Mutating a nanobody against a Paenibacillus DUF6933 protein

The target is a DUF6933 domain-containing protein from Paenibacillus, possibly a single domain of it: MEPARKRFKLLVIHKRYLKPTRMKGLTHMLLIKATKDTLKDLHINPEPVLETDLFFSWHVNIFTLYRKKNYVFMNDLSRLSLTISGIRSNQANRLQEIFITNLMRYLTLEDIPEKLIEFYIKNCNEMVITKTDNRSVRSTLNEIMMIMKSLEYNKDGFEDQDHRHKWNNRIIYKPIDYKEPIDVFIKELTDRYKNKG

The starting nanobody, numbered sequentially along its chain: EVQLVESGGGVVQPGGSLRLSCAASGSISRLSIMAWYRQAPGKQRELVALIRSAGSTDSADSVKGRFTISRVNAKDTVYLQMNSLRPEDTALYYCYMAQLVGFDVLYYWGQGTLVTVSS

In silico complex, binder last:
């Protein structure tokens, strides 16, 4: 009945797109703002960051869900979230690929045009892992974690991560004026695409 | 399918209380968000309070401390307890629900119940 899920070809996220560049006008950094527990699990020290773009910044925390380790990422601007299982300790060098692959899968599920998805991804050419900031984003991240834990406790699980992401990204929060995170993300993505230089 | 029916609206004096009810009928998922919105004449519809499937709640700053949302899952009913009512709370109050059904998130609105706060 359901057609096979499309696999993103990692060729769209070719190593050349992932190579660091020093030219500010060509790419943006993907900034991952990790909690202390997440930094410990990845076995990394955070890098200092002077300038951030909230649309390309994501907070991340680690937690246990259904007896499995999960990383939950939340976009600083839109509160869009992704929950990813199966990331092993010390996999910081693969984190960018894993995150981008899961993000592309979800955005495709939301029927976002491929050209817009590619626009976002090409601005994620370099990943930098730093400390958490912004109490509002951290509070919202904690809230979705508690919601997921509560659903686990009540045995109200999802069939897969695709269903979880569809639901989670329609939970509304005060810091985004009670809009759905997916709508906020799409609006910002569309606006930036129209204004790309 | 899901239908939402509001009740409990009416006329009340400033400082008074009302309790709005919204009964949901049909196939109700435990993966649901229920909320109350309101729309005063000439204004945009605004969120008043929400309750998530996990039980967490939130409310607009303008009603915080005065309005309380609650949910009774066994009756598929959400309530809005409105205390210390003010004339600016006068509006048509709408029940709202979003739920996950299969792969889709579906959205439902009630018809609204009128609350008038006047001396």
């Amino acid at each position: 009945m359901e057609p096979a899920r499309k696999r993103f070809k990692l060729l769209v996220i070719h190593k050349r797109y992932l190579k660091p560049t020093r030219m500010k006008g060509l790419t943006h950094m993907l900034l991952i703002k990790a909690t202390k527990d997440t930094l410990k699990d990845l076995h990394i020290n955070p890098e200092p960051v002077l300038e951030t773009d909230l649309f390309f910044s994501w907070h991340v925390n680690i937690f246990t869900l259904y007896r499995k380790k999960n990383y939950v990422f939340m976009n600083d601007l839109s509160r869009l979230s992704l929950t990813i299982s199966g990331i092993r300790s010390n996999q910081a060098n693969r984190l960018q690929e894993i995150f981008i692959t899961n993000l592309m899968r979800y955005l495709t599920l939301e029927d976002i045009p491929e050209k817009l998805i590619e626009f976002y991804i090409k601005n994620c050419n370099e990943m930098v892992i730093t400390k958490t900031d912004n109490r509002s984003v951290r509070s919202t991240l904690n809230e979705i974690m508690m919601i997921m834990k509560s659903l686990e406790y009540n045995k109200d699980g999802f069939e897969d991560q695709d269903h979880r992401h569809k639901w989670n990204n329609r939970i509304i929060y005060k810091p985004i004026d009670y809009k759905e995170p997916i709508d906020v993300f799409i609006k910002e993505l569309t606006d930036r695409y129209k204004n790309k230089g | 399918e899901v239908q939402l029916v509001e009740s409990g609206g009416g006329v009340v004096q400033p400082g008074g209380s009302l309790r709005l009810s919204c009964a949901a009928s049909g196939s109700i998922s435990r993966l649901s968000i229920m909320a109350w919105y309101r729309q005063a004449p000439g204004k945009q519809r605004e969120l008043v309070a929400l309750i998530r499937s996990a039980g967490s709640t939130d409310s607009a700053d303008s009603v915080k401390g005065r309005f309380t949302i609650s949910r009774v899952n066994a009756k598929d009913t959400v309530y809005l307890q409105m205390n210390s009512l003010r004339p600016e709370d006068t509006a048509l109050y709408y029940c709202y629900m979003a739920q996950l059904v299969g792969f889709d998130v579906l959205y439902y609105w009630g018809q609204g119940t009128l609350v008038t706060v006047s001396s």

All structures here are computed, and every verdict on binding is a prediction from a modeled interface, not a measurement.

The first variant pairs Y96->K with A98->F in the binder's CDR3, and computed binding goes up sharply. Position 96 makes no lasting target contact with either side chain. A98 only grazes target W167, whereas F98 lies against both W167 and R170, and binder L100 now meets target H163 and K166 in place of F158. An aromatic ring plausibly fills space that alanine leaves empty, though the two mutations are not tested separately. Both enter the incumbent, the best design so far.

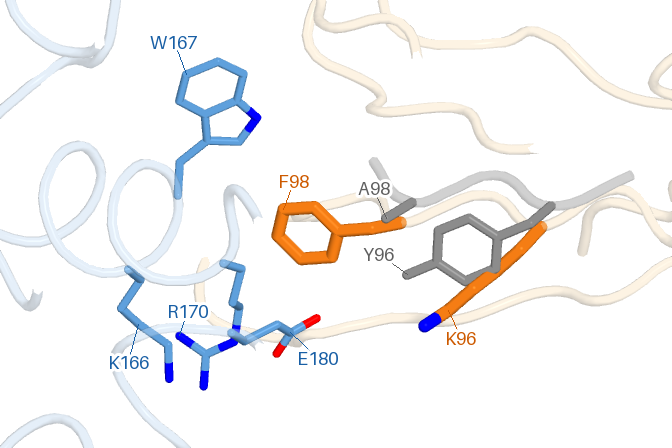
Y96->K and A98->F near target K166, W167, R170 and E180, with old side chains gray, new ones orange and target residues blue. Each close-up shows one of several predicted models, with close polar atoms joined by dashes; only those that persist from model to model count as bonds in the text.

L100->F, also in CDR3, is predicted to be very damaging. Leucine nestles against target H163, K166 and W167, but with phenylalanine the model cannot place the binder reliably. The larger, rigid ring may not fit this stretch of helix.

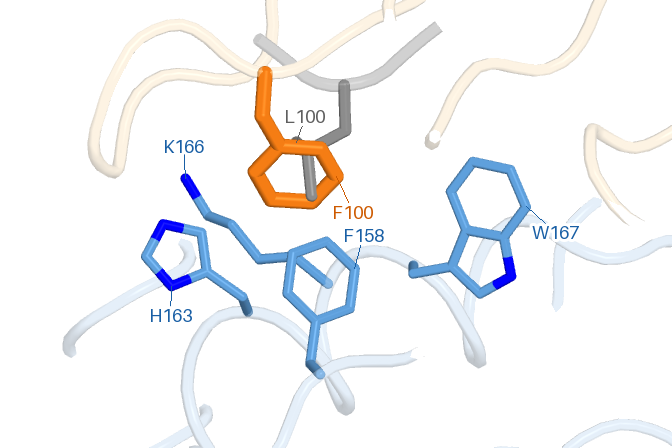
L100->F with target F158, H163, K166 and W167.

With Y107->K in CDR3, computed binding falls steeply. The tyrosine rests against target E180 and hydrogen bonds to it. Lysine could in principle form a salt bridge there, yet no dependable complex emerges, suggesting that opposite charge cannot replace the ring and hydroxyl.

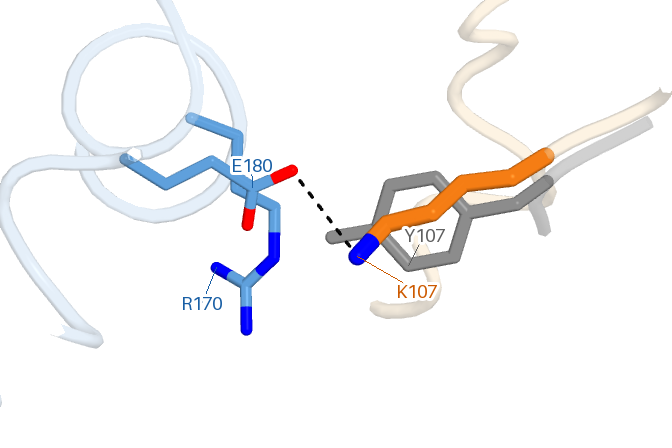
Y107->K beside target R170 and E180.

D58->V in CDR2 scores far below the incumbent. The aspartate touches target Y178 and shares a hydrogen bond with it. Valine's side chain cannot make that bond, which may be why the modeled binding mode becomes uncertain.

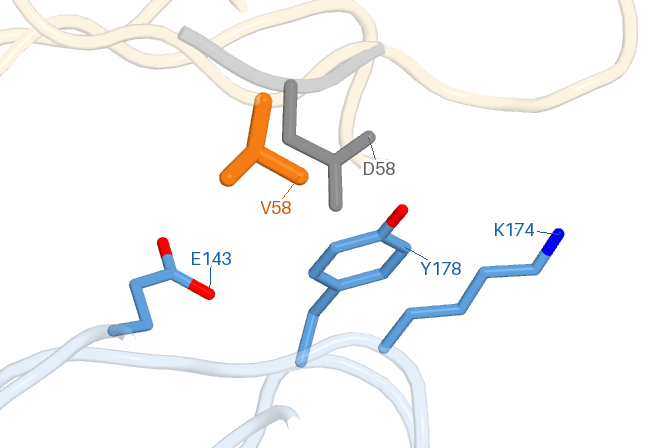
D58->V, overlaid on the incumbent's pose, with target E143, K174 and Y178.

L100->H makes binding much less likely, by the model. Leucine's contacts with target H163, K166 and W167 give way to an unresolved arrangement. Histidine is more polar than phenylalanine but also flat, so the site may prefer leucine's aliphatic shape to a ring.

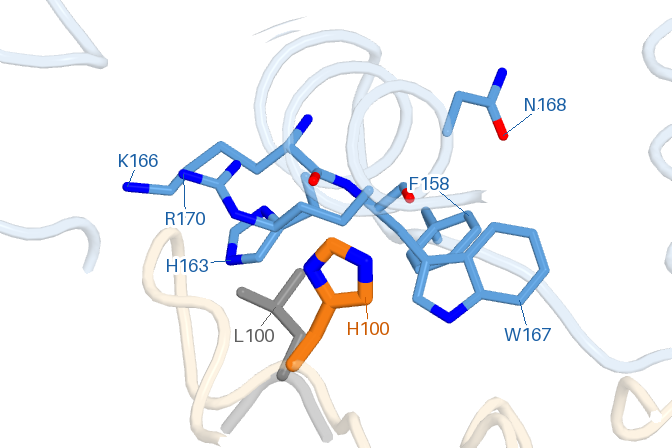
L100->H, overlaid on the incumbent's pose, near target H163, K166 and W167.

For F103->G in CDR3, the prediction is a large loss. F103 spans target L109, D162, H163 and K166, and its backbone hydrogen bonds to K166. Glycine removes the whole side chain and probably loosens the loop, and the model finds no convincing placement.

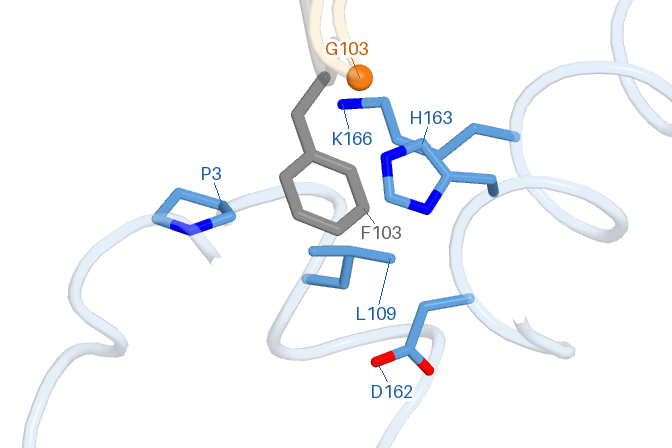
F103->G, overlaid on the incumbent's pose, with target L109, D162, H163 and K166.

Y107->D sends computed binding far down. It replaces the tyrosine that bonds to target E180 with a like charge, and the complex is again poorly defined. Repulsion could contribute, but since lysine also fares badly, losing the tyrosine is the simpler explanation.

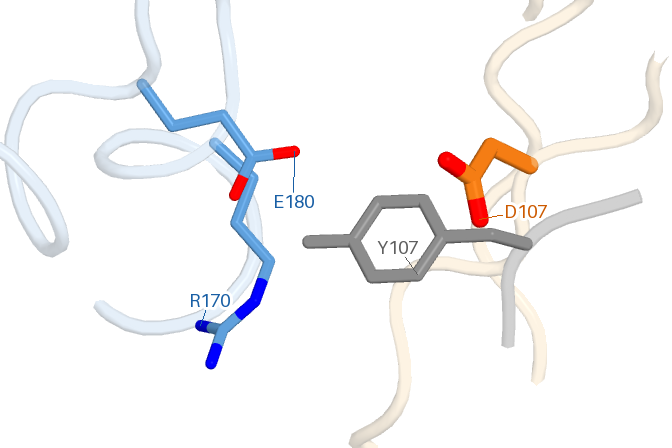
Y107->D beside target R170 and E180.

S56->A in CDR2 scores below the incumbent. Neither residue keeps a consistent contact with the target. Elsewhere, binder L100 picks up target F158 and the backbone of binder G102 bonds to target H163, so the contacts do not explain the decline.

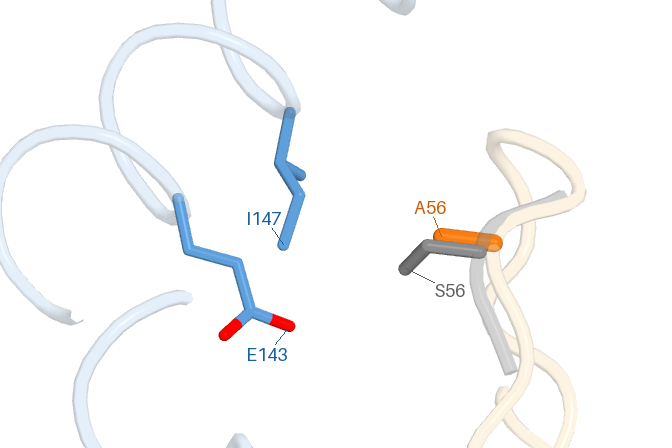
S56->A near target E143 and I147.

R30->E in CDR1 is predicted to do heavy damage. The arginine forms a salt bridge with target D156, and the glutamate variant has no trustworthy docked structure. Reversing the charge likely turns attraction into repulsion.

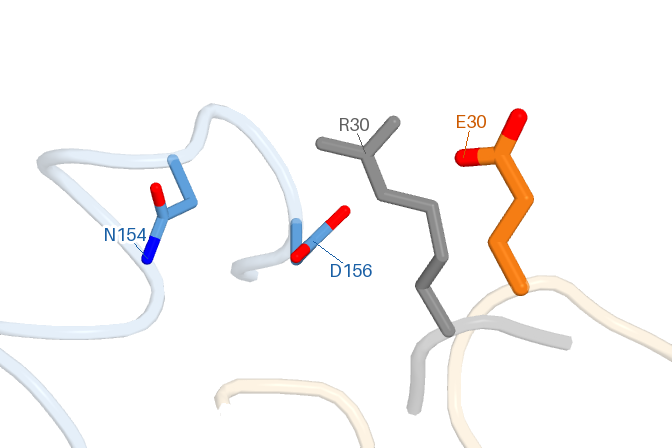
R30->E with target N154 and D156.

With A54->V in CDR2, computed binding goes up. Alanine just brushes target S150, while valine sits against I147, S150 and L151. Its extra methyl groups seem well suited to this largely hydrophobic helical patch. V54 joins the incumbent.

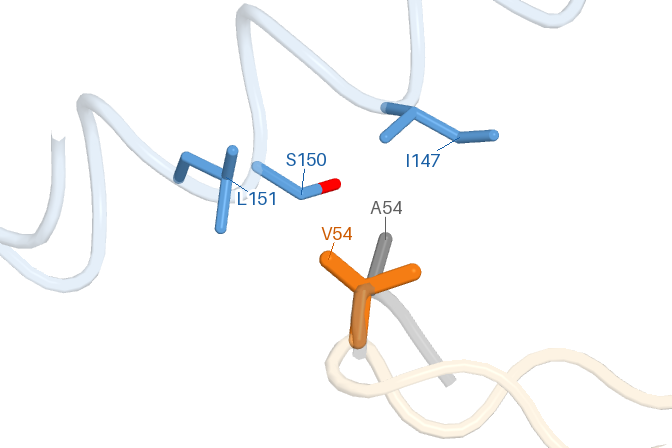
A54->V facing target I147, S150 and L151.

Combining I33->V in CDR1 with F98->L in CDR3 scores far below the new incumbent. Both smaller side chains still touch target W167, but position 33 loses I171 and position 98 loses R170. Binder L100 also trades target K166 for F158. Thinner packing is a reasonable explanation, though the cost cannot be divided between the mutations.

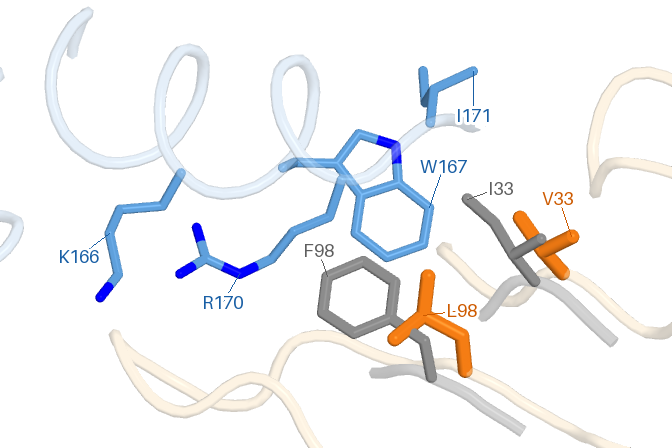
I33->V and F98->L around target K166, W167, R170 and I171.

D58->N in CDR2 together with F103->Y in CDR3 lowers computed binding. N58 gives up the hydrogen bond and packing with target Y178 and only skims E143 and I172. Nearby, binder R52 loses its bond to the backbone of target I172, and binder V54 leaves I147. Y103 keeps the phenylalanine's contacts and adds a hydrogen bond to target D160. The losses cluster in CDR2, which casts suspicion on N58 without isolating it.

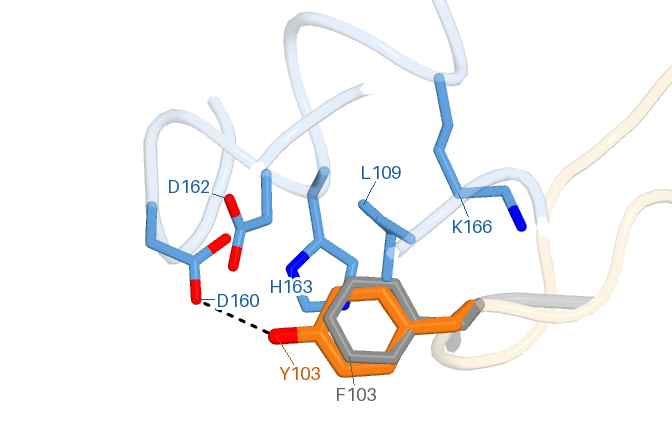
F103->Y, one of the paired mutations, with target L109, D160, D162, H163 and K166.

L31->I in CDR1 leaves the nanobody much less likely to bind, by the model. Isoleucine touches the same target residues as leucine, D156, F158 and W167, and keeps the backbone hydrogen bond to W167. Only the distant bond between binder D58 and target Y178 disappears. Branching closer to the backbone might strain the loop, but the contacts hardly account for so large a drop.

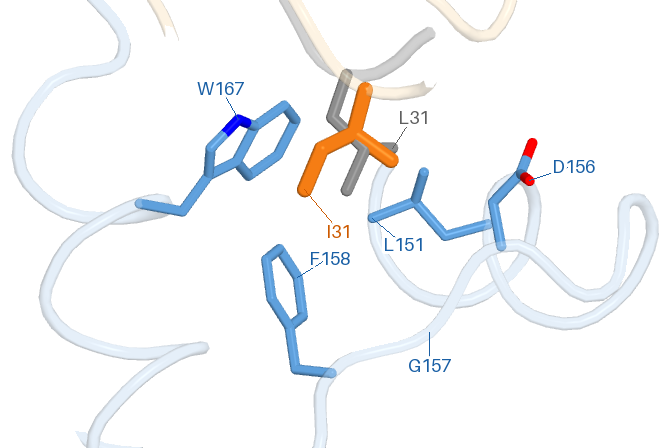
L31->I among target L151, D156, F158 and W167.

The pair L31->Q and L100->I, in CDR1 and CDR3, is predicted to be strongly damaging. Both leucines flank target W167, with L31 also against D156 and F158 and L100 against H163 and K166. The model no longer settles on a complex. A polar amide at 31, altered branching at 100, or both could be responsible.

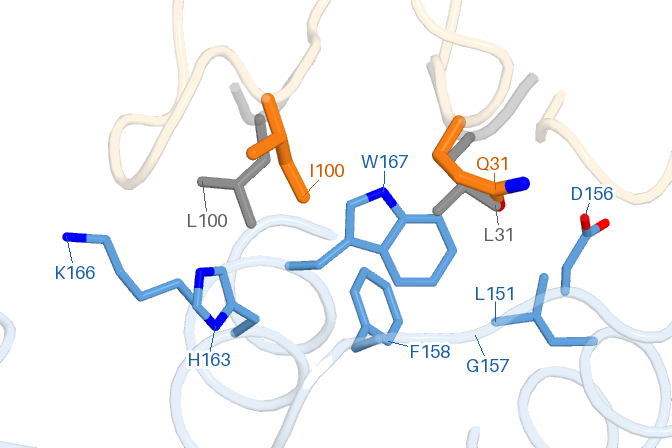
L31->Q and L100->I, overlaid on the incumbent's pose, near target F158, H163, K166 and W167.

I33->Y in CDR1 is predicted to be highly advantageous. Isoleucine contacts target W167 and I171, while tyrosine lies along I171 and I172. The neighboring contacts reorganize too. Binder L31 lets go of target D156 and F158 and loses its bond to W167, while binder R30 now leans on F158 and hydrogen bonds with D156 and the backbone of G157. The gain may come from both the ring's broad hydrophobic face and a better seated CDR1. Y33 is carried into the incumbent.

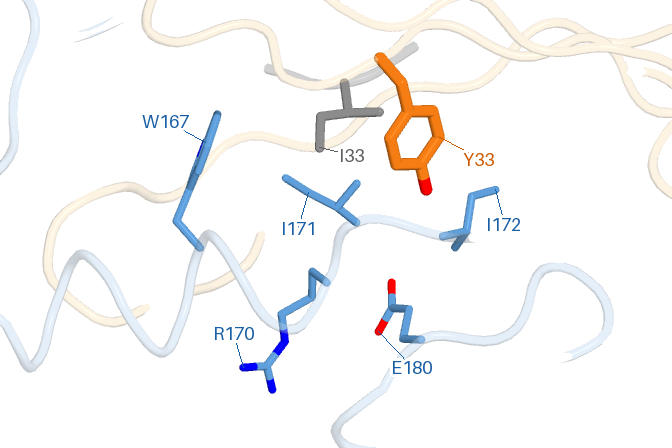
I33->Y with target W167, R170, I171 and I172.

F98->K in CDR3 scores far below that incumbent. Lysine keeps contact with target R170, bonds to its backbone and forms a salt bridge with E180, but it abandons W167. Binder R30 also loses its backbone bonds to target D156 and W167, and binder S32 leaves I171. The new polar contacts apparently cannot make up for a ring against the tryptophan.

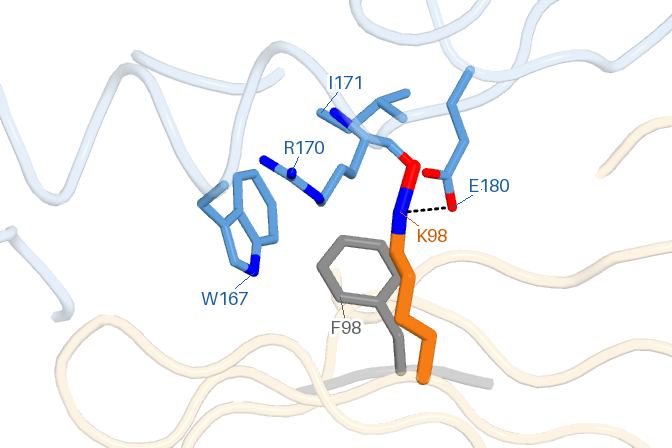
F98->K with target W167, R170, I171 and E180.

F103->Y on its own is predicted to be tolerated, scoring about level with the incumbent. Either ring covers target L109, D162, H163 and K166 with the same backbone bond to K166, and this time the hydroxyl makes no bond to D160. The incumbent keeps F103. This points further toward D58->N as the liability in the earlier pair, although the background has since changed.

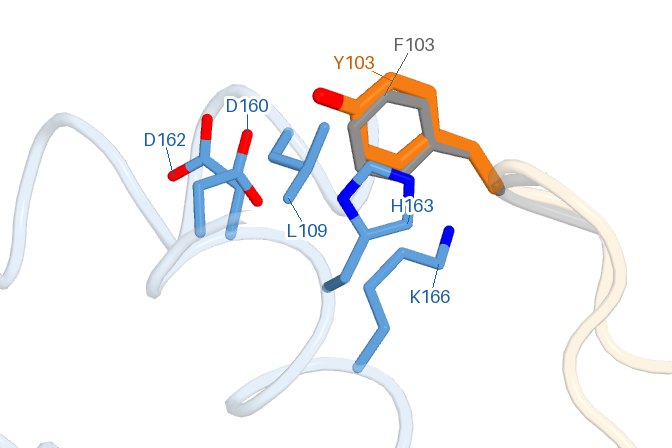
F103->Y with target L109, D160, D162, H163 and K166.

The best design overall carries I33->Y, A54->V, Y96->K and A98->F. Its interface is modeled with confidence, and its predicted binding is far above the start: EVQLVESGGGVVQPGGSLRLSCAASGSISRLSYMAWYRQAPGKQRELVALIRSVGSTDSADSVKGRFTISRVNAKDTVYLQMNSLRPEDTALYYCKMFQLVGFDVLYYWGQGTLVTVSS

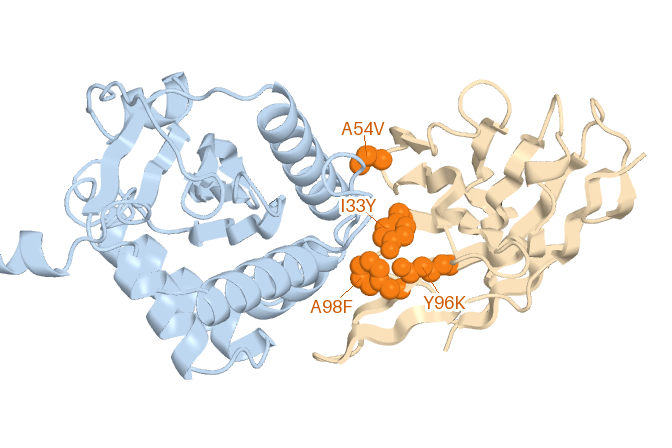
The final complex, with the target pale blue, the binder pale orange and side chains that differ from the start as orange spheres.

The predictions favor close, well-shaped packing around the target helix bearing H163, K166, W167 and R170. On the binder, that means phenylalanine at 98, leucine at 100, and phenylalanine or tyrosine at 103. They also favor tyrosine at 33 against target I171 and I172, and valine over alanine at 54 beside target I147.

Around this core, the model prefers binder R30 at the target's D156 loop, D58 against target Y178, and Y107 bonded to target E180. Binder L31 and S56 are worth keeping, though the reasons are less clear. Binder L47, L50, R52, S59 and D61 also line the modeled interface, with R52 and D61 forming salt bridges to target E143 and K174, but these positions are untested.

The predictions argue against phenylalanine or histidine at 100, glycine at 103, a negative charge at 30, and swapping the aromatics at 98 or 107 for charged residues, even where a salt bridge looks available.